# Mutating an antibody Fv against a Lentilactobacillus DUF2325 protein

The target is a DUF2325 domain-containing protein from Lentilactobacillus.

Target sequence: MTESHTNHSTNGRKNDGKTKLFKPTMDYDLSGKKVLMAGYGDHKAVAEQVVDAHNVDELCLYDEKTRGKGIQTNLNKAIKHADVVLVMLNSISHNTANQAISIAREQKKLVAATNVNSPLAIEQAISRALNHQPIYVPSHHVVE

Starting Fv, numbered sequentially along each chain: VH: EVQLQESGPSLVKPSQTLSLTCSVTGDSITSRFWSWIRKFPGNKLEYMGYISYSGDTYYHPSLKSRISITRDTSKNQYYLQLNSVTTEDTATYYCASNRGRVWGAGTTVTVSS VL: DIVLTQSPATLSVTPGDSVSLSCRASQSIDDALHWYQQKSHESPRLLIKYANRRLSGIPSRFSGSGSGTDFTLSINSVETEDFGMYFCQQVDELPLTFGGGTKLEIK

Here is the predicted structure of the unmutated complex.
Amino acid sequence: MTESHTNHSTNGRKNDGKTKLFKPTMDYDLSGKKVLMAGYGDHKAVAEQVVDAHNVDELCLYDEKTRGKGIQTNLNKAIKHADVVLVMLNSISHNTANQAISIAREQKKLVAATNVNSPLAIEQAISRALNHQPIYVPSHHVVE
Amino acid sequence: EVQLQESGPSLVKPSQTLSLTCSVTGDSITSRFWSWIRKFPGNKLEYMGYISYSGDTYYHPSLKSRISITRDTSKNQYYLQLNSVTTEDTATYYCASNRGRVWGAGTTVTVSS
Amino acid sequence: DIVLTQSPATLSVTPGDSVSLSCRASQSIDDALHWYQQKSHESPRLLIKYANRRLSGIPSRFSGSGSGTDFTLSINSVETEDFGMYFCQQVDELPLTFGGGTKLEIK
Repeated sequence: MTESHTNHSTNGRKNDGKTKLFKPTMDYDLSGKKVLMAGYGDHKAVAEQVVDAHNVDELCLYDEKTRGKGIQTNLNKAIKHADVVLVMLNSISHNTANQAISIAREQKKLVAATNVNSPLAIEQAISRALNHQPIYVPSHHVVE
Repeated sequence: EVQLQESGPSLVKPSQTLSLTCSVTGDSITSRFWSWIRKFPGNKLEYMGYISYSGDTYYHPSLKSRISITRDTSKNQYYLQLNSVTTEDTATYYCASNRGRVWGAGTTVTVSS
Repeated sequence: DIVLTQSPATLSVTPGDSVSLSCRASQSIDDALHWYQQKSHESPRLLIKYANRRLSGIPSRFSGSGSGTDFTLSINSVETEDFGMYFCQQVDELPLTFGGGTKLEIK
């Protein structure tokens, strides 16, 4: 759930205080799975809600802008720790996205990718990864 | 295993600030949403709010003027502050993971003169 | 705020009976309903999330059903450890709200 921007930044006169929460539309379960979110920017709250709703065991974050925080982990180590690599294409450079996908495939990890930041798109991307389906990107960002 | 433990005073006087600590072990407080929930006498449960792994907060609208949820990542703890308490704030206070899978044991706080 | 009405307030049964607990929402919440158990002097325990999704480790005698406004928690062949309070919680919109509870007690 991402609500902080509306509540803190608005000069508007209306604040209804009600916020819809993400409801899972699929019945998969991420228990026992570790998910790495590669790129998160302003959309980490959305991804958090989706994987949390599917009972993820651990959510790890990789942000190419936080290289100092990655002293103990880098992309290779982060992916090695994960079961599913979720690539947020609008929050990470093409070069880093391609590296993440390549490394994840070499390490035989599940890969989910999306350039649509909606909760449903993220949920569906993870579903495709869990079902070993090809990565699909609706805006023609084909990742090899 | 993730474990949560509440700590703080059991008795607070009206108009004072109630301060509670939730100590988290077995998980980093930056990896999940963490919440505070209270149970009034009579078995009425109220969701008070959360703090996300990134530090963003949500507060129940009825408490928004009086509540603060904060954290200290170096101590792996998160906190509840409730200002200007009245006897109506007497309750058992729980910290919990936002999905409700893990709850602390609860700490009973009485607001009384 | 979304009001959840639980019925009955108290349900007295003998171990081995099968029972159903009701939770009704004041507006449609799709499947966004969780069920908790709370025994005396314990914290709540999540049993069912999103109407019918039993958590790992919860006995199969517990099941959930319903969508929209009417929800049911079923316990097939109640065991002695099942007695206690049961709460529903809606997770469709903030602020999250709980039902008033159903006490399951031994007859």

All structures here are computed, and whether a mutation strengthens, weakens or preserves binding is predicted rather than measured.

## Round 1: heavy-chain Y53K, light-chain R53P

Following these mutations, the Fv is predicted to bind far more weakly than the starting design, which remains the reference. In the reference, heavy-chain Tyr53 in CDR-H2 rests against the target's Lys44, Glu48 and Leu61, while light-chain Arg53 in CDR-L2 forms a salt bridge with the target's Asp27. Lysine lacks the broad ring, and proline cannot pair charges. The variant has no reliable pose, so its contacts are unknown and either loss could be responsible.

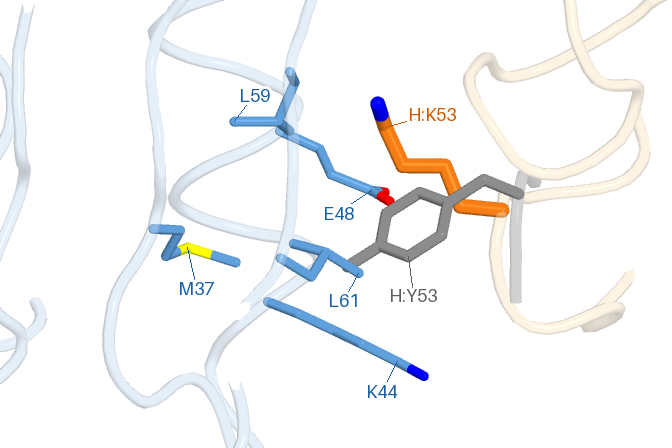
Heavy-chain Y53K is overlaid on the earlier pose, with the old side chain gray, the new one orange, and target residues including Lys44, Glu48 and Leu61 blue. These views use one predicted model apiece and draw its polar contacts as dashes; only those that persist from model to model count as bonds in the text.

## Round 2: heavy-chain Y53K, light-chain Y50T

With this pair, binding is expected to fall far below the reference, which stands. Light-chain Tyr50 in CDR-L2 normally lies against the target's Pro24 and Ala53, nonpolar surfaces that threonine may be too short to reach. Again the complex cannot be modelled with confidence. Y53K is common to both rounds and therefore suspect, but neither tests it alone.

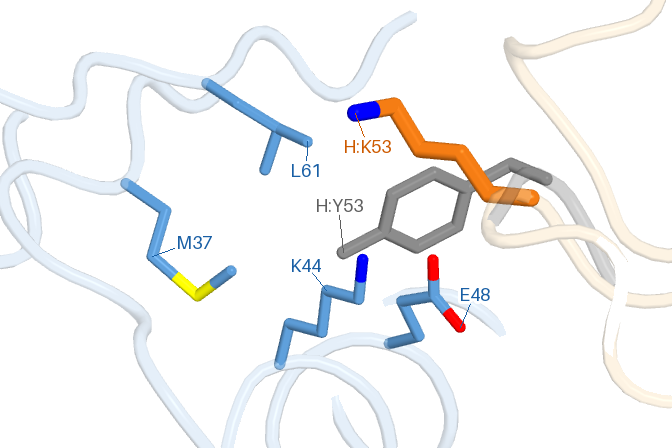
Heavy-chain Y53K is overlaid on the earlier pose near target Met37, Lys44, Glu48 and Leu61.

## Round 3: heavy-chain Y50R and S54N

Against the reference, this pair likely ties on binding and is not kept. Heavy-chain position 50 has no persistent target contact as either tyrosine or arginine. In CDR-H2, Ser54 sits against the target's Lys44, whereas asparagine only grazes Lys44 and Glu48. The pose shifts, bringing heavy-chain Ser31 and Arg32 against the target's Glu58 and Asp57, respectively, which may offset the looser fit.

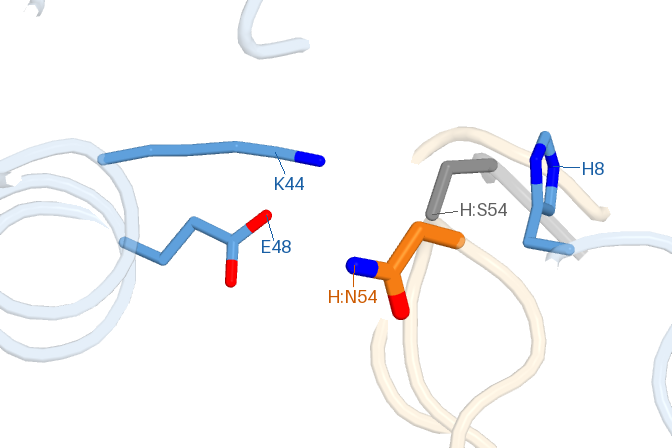
Heavy-chain S54N is shown with target His8, Lys44 and Glu48.

## Round 4: light-chain E93A

E93A is predicted to match the reference, which is retained. Glu93 in CDR-L3 leans on the target's Lys20, while alanine just brushes Thr19, Lys20 and Leu21. Light-chain Asp92 also loses its salt bridge to the target's Lys23. Neither contact seems essential in this setting.

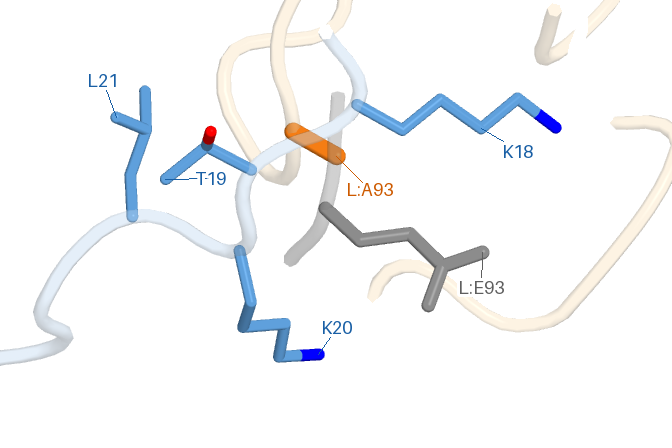
Light-chain E93A is shown beside target Lys18 through Leu21.

## Round 5: heavy-chain D56Y

When D56Y is introduced, predicted binding holds steady, and the reference is unchanged. The pose moves, but neither residue at this CDR-H2 position makes lasting contact with the target. A large ring presumably adds little without a surface to cover.

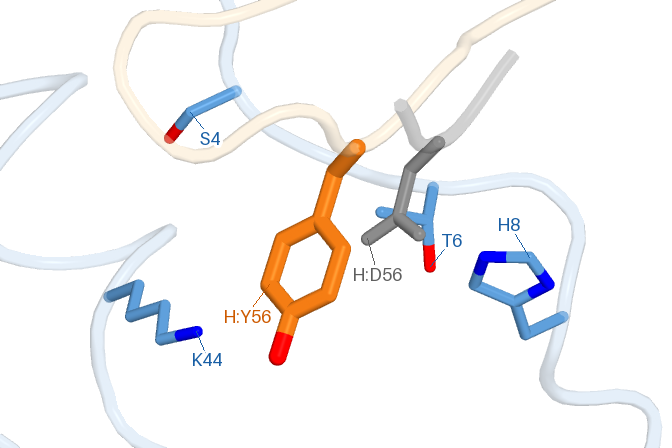
Heavy-chain D56Y is shown with target Ser4, Thr6, His8 and Lys44.

## Round 6: heavy-chain T30S and R101Y

Following these mutations, the Fv is predicted to bind more strongly, and it becomes the reference. In CDR-H3, Arg101 hydrogen-bonds to the target's Asn55; tyrosine packs against that residue instead. In CDR-H1, Thr30 has no stable contact, and serine only skims the target's Leu59.

The pose also shifts, so that heavy-chain Ser31 meets the target's Glu58 and heavy-chain Arg32 forms a salt bridge with its Asp57. This closer engagement of CDR-H1 may explain the gain, though neither mutation can be credited separately.

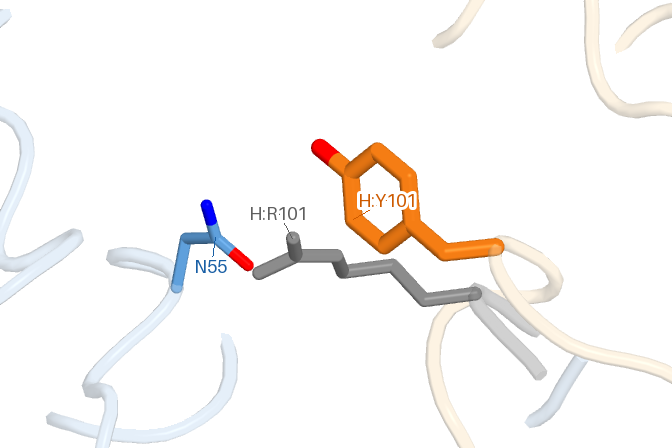
Heavy-chain R101Y is shown beside target Asn55.

## Round 7: light-chain Y50K, E93D and L94Y

With these three mutations, binding is expected to drop sharply, and the round 6 reference stays. Light-chain Tyr50 covers the target's Pro24, and Glu93 lightly touches the loop from Lys18 to Leu21. Leu94 in CDR-L3 nestles against the target's Thr19 and Leu21 and makes a backbone-to-backbone hydrogen bond with Thr19.

No dependable pose emerges for the variant. Since position 93 tolerates alanine, the likelier causes are losing the Tyr50 ring or crowding the Leu94 site with tyrosine.

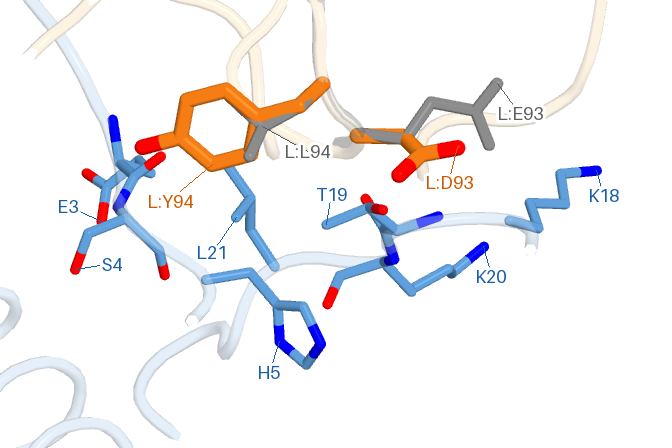
Light-chain L94Y and E93D are overlaid on the earlier pose near target residues including Lys18 through Leu21.

## Round 8: heavy-chain Y53E

Against the reference, Y53E likely loses by a wide margin and is set aside. In the current pose, Tyr53 contacts the target's Glu48, Val51, Asp52, Val56 and Leu59, and hydrogen-bonds to Asp52. Glutamate keeps only the packing with Glu48 and Leu59, and puts a negative charge close to Glu48.

The pose shifts, and heavy-chain Ser52 loses its hydrogen bond to Glu48. Contacts around the target's Lys23 rearrange too. Reduced packing and charge repulsion plausibly account for the decline.

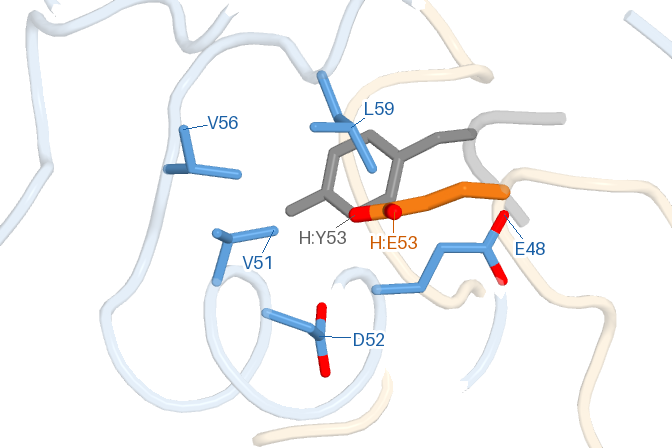
Heavy-chain Y53E is shown among target Glu48, Val51, Asp52, Val56 and Leu59.

## Round 9: heavy-chain S31G, F33R and Y53E

This set is predicted to outperform the reference, and all three mutations are carried forward. In CDR-H1, Phe33 packs against the target's Glu48 and Asp52, whereas arginine forms salt bridges with both. Gly31 trades serine's contact with the target's Glu58 for a backbone-to-backbone hydrogen bond with Leu59. As the pose shifts, heavy-chain Arg99 moves its salt bridge from the target's Asp52 to Asp57.

Glu53 again covers less than tyrosine and sits near like charges, now both Glu48 and Asp52. Arg33 may compensate by bringing positive charge into this acidic cluster. Because Y53E alone is predicted to hurt, the gain appears to need one or both of its companions, and does not show that glutamate itself helps.

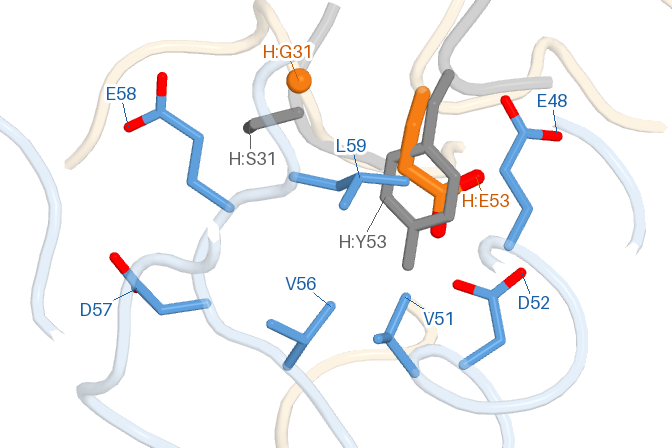
Heavy-chain Y53E and S31G are shown with target residues including Glu48, Asp52, Glu58 and Leu59.

## Round 10: heavy-chain S54L

When S54L is introduced, predicted binding declines, so the round 9 reference remains. Ser54 now hydrogen-bonds to the target's Glu48 through both backbone and side chain, besides touching Lys44. Leucine keeps the backbone bond and extends the packing to Leu59 and Leu61, but has no hydroxyl to offer.

The pose moves, and heavy-chain Arg99 and Gly100 lose contacts with the target's Asn55. In this pose, the extra nonpolar packing apparently fails to repay the lost interactions.

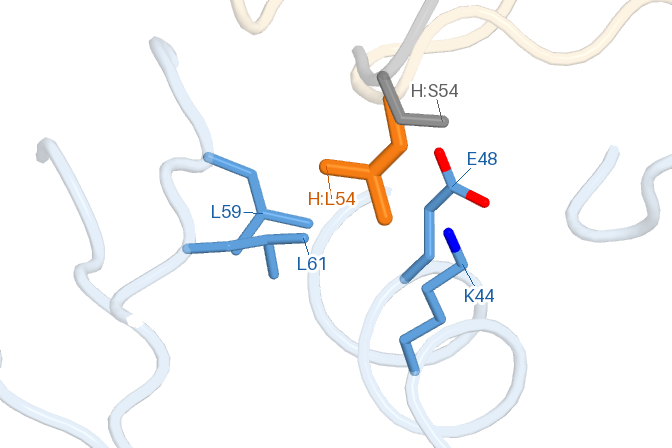
Heavy-chain S54L is shown with target Lys44, Glu48, Leu59 and Leu61.

## Round 11: light-chain D30E

Following D30E, the Fv is predicted to bind about as strongly as before, and the mutation is not adopted. Either acid at this CDR-L1 position packs against the target's Lys23 and forms a salt bridge with it, so the flexible lysine seems to accommodate both lengths. Elsewhere, heavy-chain Arg99 switches from the target's Asp57 back to Asp52.

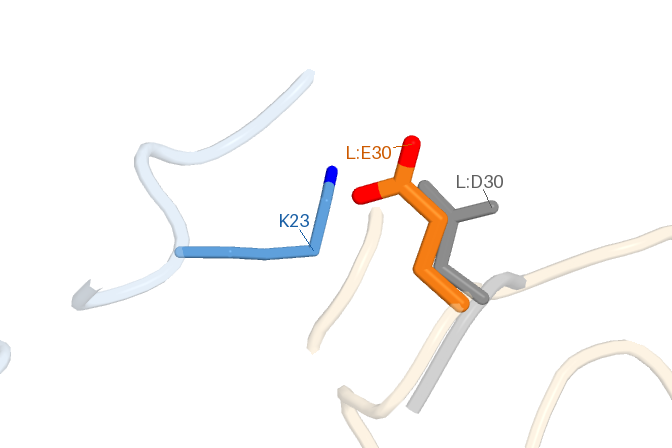
Light-chain D30E is shown beside target Lys23.

## Round 12: heavy-chain R99F

With R99F, binding is expected to increase, making this variant the reference. Arg99 in CDR-H3 lies along the target's Asn55, Val56 and Asp57, with a salt bridge to Asp57 and a hydrogen bond to its backbone. Phenylalanine gives these up and settles against the target's Leu21, a natural partner for a nonpolar ring.

Its heavy-chain neighbours take on polar contacts: Asn98 hydrogen-bonds to the target's Asn55 and the backbone of Asp52, and Tyr101 packs against Asn55 again. Together these changes seem to outweigh the losses, which include hydrogen bonds from heavy-chain Arg32 and Gly100.

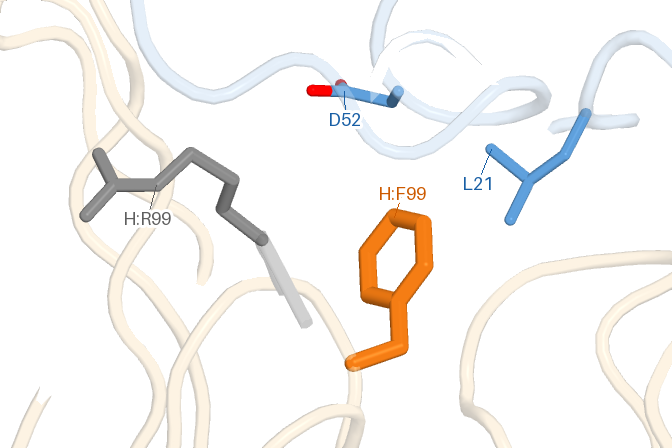
Heavy-chain R99F is shown with target Leu21 and Asp52, with the old binder overlaid on the new pose.

## Round 13: heavy-chain G31S and N98G, light-chain L96V

Against the reference, this combination likely loses heavily and is dropped. Heavy-chain Ser31 preserves the backbone bond to the target's Leu59 and adds contact with Glu58. Light-chain position 96 in CDR-L3 only grazes the target's Leu21 with either side chain.

Heavy-chain Gly98, however, loses asparagine's hydrogen bonds to the target's Asp52 and Asn55. Heavy-chain Arg33 also loses its salt bridge to the target's Glu48, and heavy-chain Asp27 approaches the like-charged Glu58. N98G is the most plausible cause, although it is not isolated.

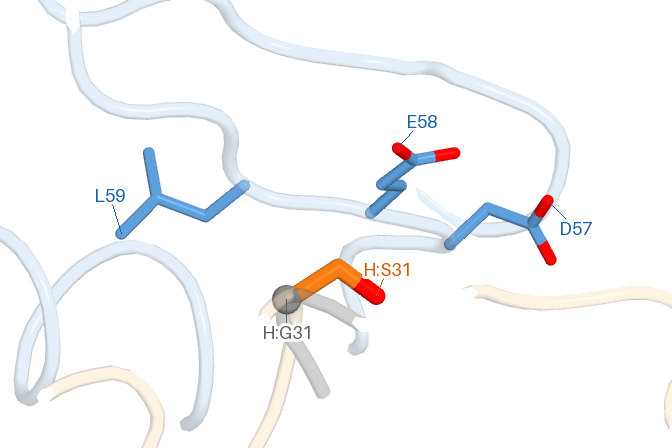
Heavy-chain G31S is shown with target Asp57, Glu58 and Leu59.

## Round 14: light-chain D31W

D31W is predicted to finish level with the reference and is not carried forward. Asp31 in CDR-L1 hardly reaches the target's Lys23 and Pro24, whereas tryptophan packs against both and hydrogen-bonds to the Pro24 backbone. Heavy-chain Asp27 again nears the target's Glu58, but the contacts do not clearly explain why the added packing brings no gain.

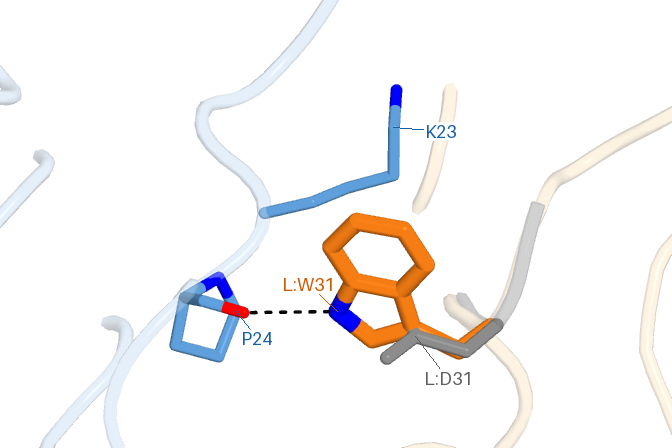
Light-chain D31W is shown beside target Lys23 and Pro24.

## Round 15: heavy-chain R32T, S54T and Y58F

When these mutations are introduced, predicted binding declines, and the reference stays. Thr32 replaces arginine's packing and salt bridge at the target's Asp57 with a hydrogen bond to Asp52. Thr54 still touches the target's Lys44 but loses serine's hydrogen bonds to Glu48, despite having a hydroxyl. In CDR-H2, Phe58 loses tyrosine's contact with the target's Asn15.

Heavy-chain Arg33 also lets go of Glu48, and light-chain Tyr50 and Arg53 lose some packing. A weaker hold on the target's acidic residues is a reasonable explanation, but the three mutations cannot be separated.

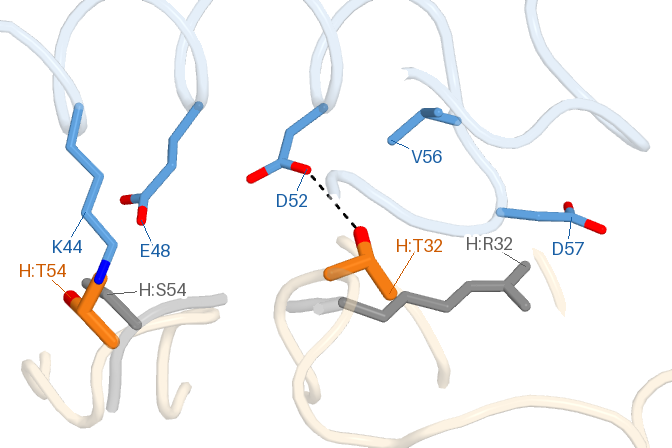
Heavy-chain S54T and R32T are shown with target Lys44, Glu48, Asp52, Val56 and Asp57.

## The resulting design

The best design overall comes from round 12 and carries heavy-chain T30S, S31G, F33R, Y53E, R99F and R101Y, with the light chain unchanged. It has a confidently modelled interface and is predicted to bind far better than the start.

Final sequence: VH: EVQLQESGPSLVKPSQTLSLTCSVTGDSISGRRWSWIRKFPGNKLEYMGYISESGDTYYHPSLKSRISITRDTSKNQYYLQLNSVTTEDTATYYCASNFGYVWGAGTTVTVSS VL: DIVLTQSPATLSVTPGDSVSLSCRASQSIDDALHWYQQKSHESPRLLIKYANRRLSGIPSRFSGSGSGTDFTLSINSVETEDFGMYFCQQVDELPLTFGGGTKLEIK

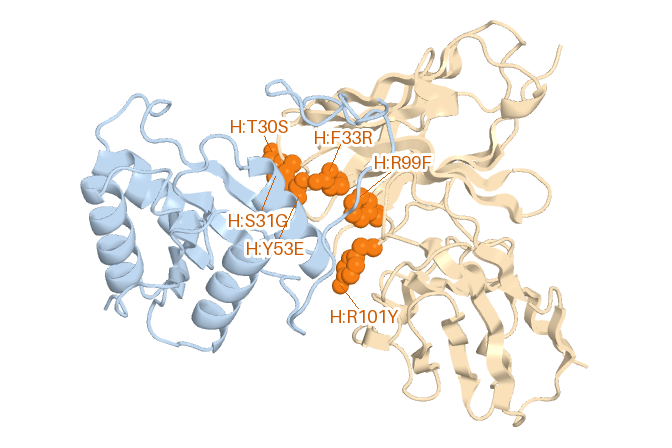
The final complex is shown with the target pale blue, the binder pale orange, and side chains that differ from the start as orange spheres.

## What this target wants from a binder

The predictions favor positive and hydrogen-bonding side chains opposite the target's acidic patch. On the heavy chain, Arg33 pairs with the target's Glu48 and Asp52, Arg32 pairs with Asp57, and a small Ser54 bonds to Glu48. Gly31 meets the target's Leu59 backbone to backbone. In CDR-H3, the favored arrangement is a nonpolar ring at position 99 against the target's Leu21, with Asn98 and Tyr101 engaging Asn55.

The target's lysine-rich loop suits acidic partners, supplied by light-chain Asp30 and Asp92 facing Lys23 and Lys20. Light-chain Leu94 covers the target's Thr19 and Leu21, Tyr50 covers Pro24, and Arg53 pairs with Asp27. These three seem worth preserving, though they are changed only in combinations. Light-chain positions 31 and 93 and heavy-chain position 56 tolerate the single replacements tried.

The predictions argue against an uncompensated acid at heavy-chain position 53 and against leucine at position 54. Less certainly, they also disfavor lysine at heavy-chain position 53 and the removal of Arg32 or Asn98. Additional contacts alone do not reliably improve predicted binding, so each mutation is best judged together with its neighbours and the pose it produces.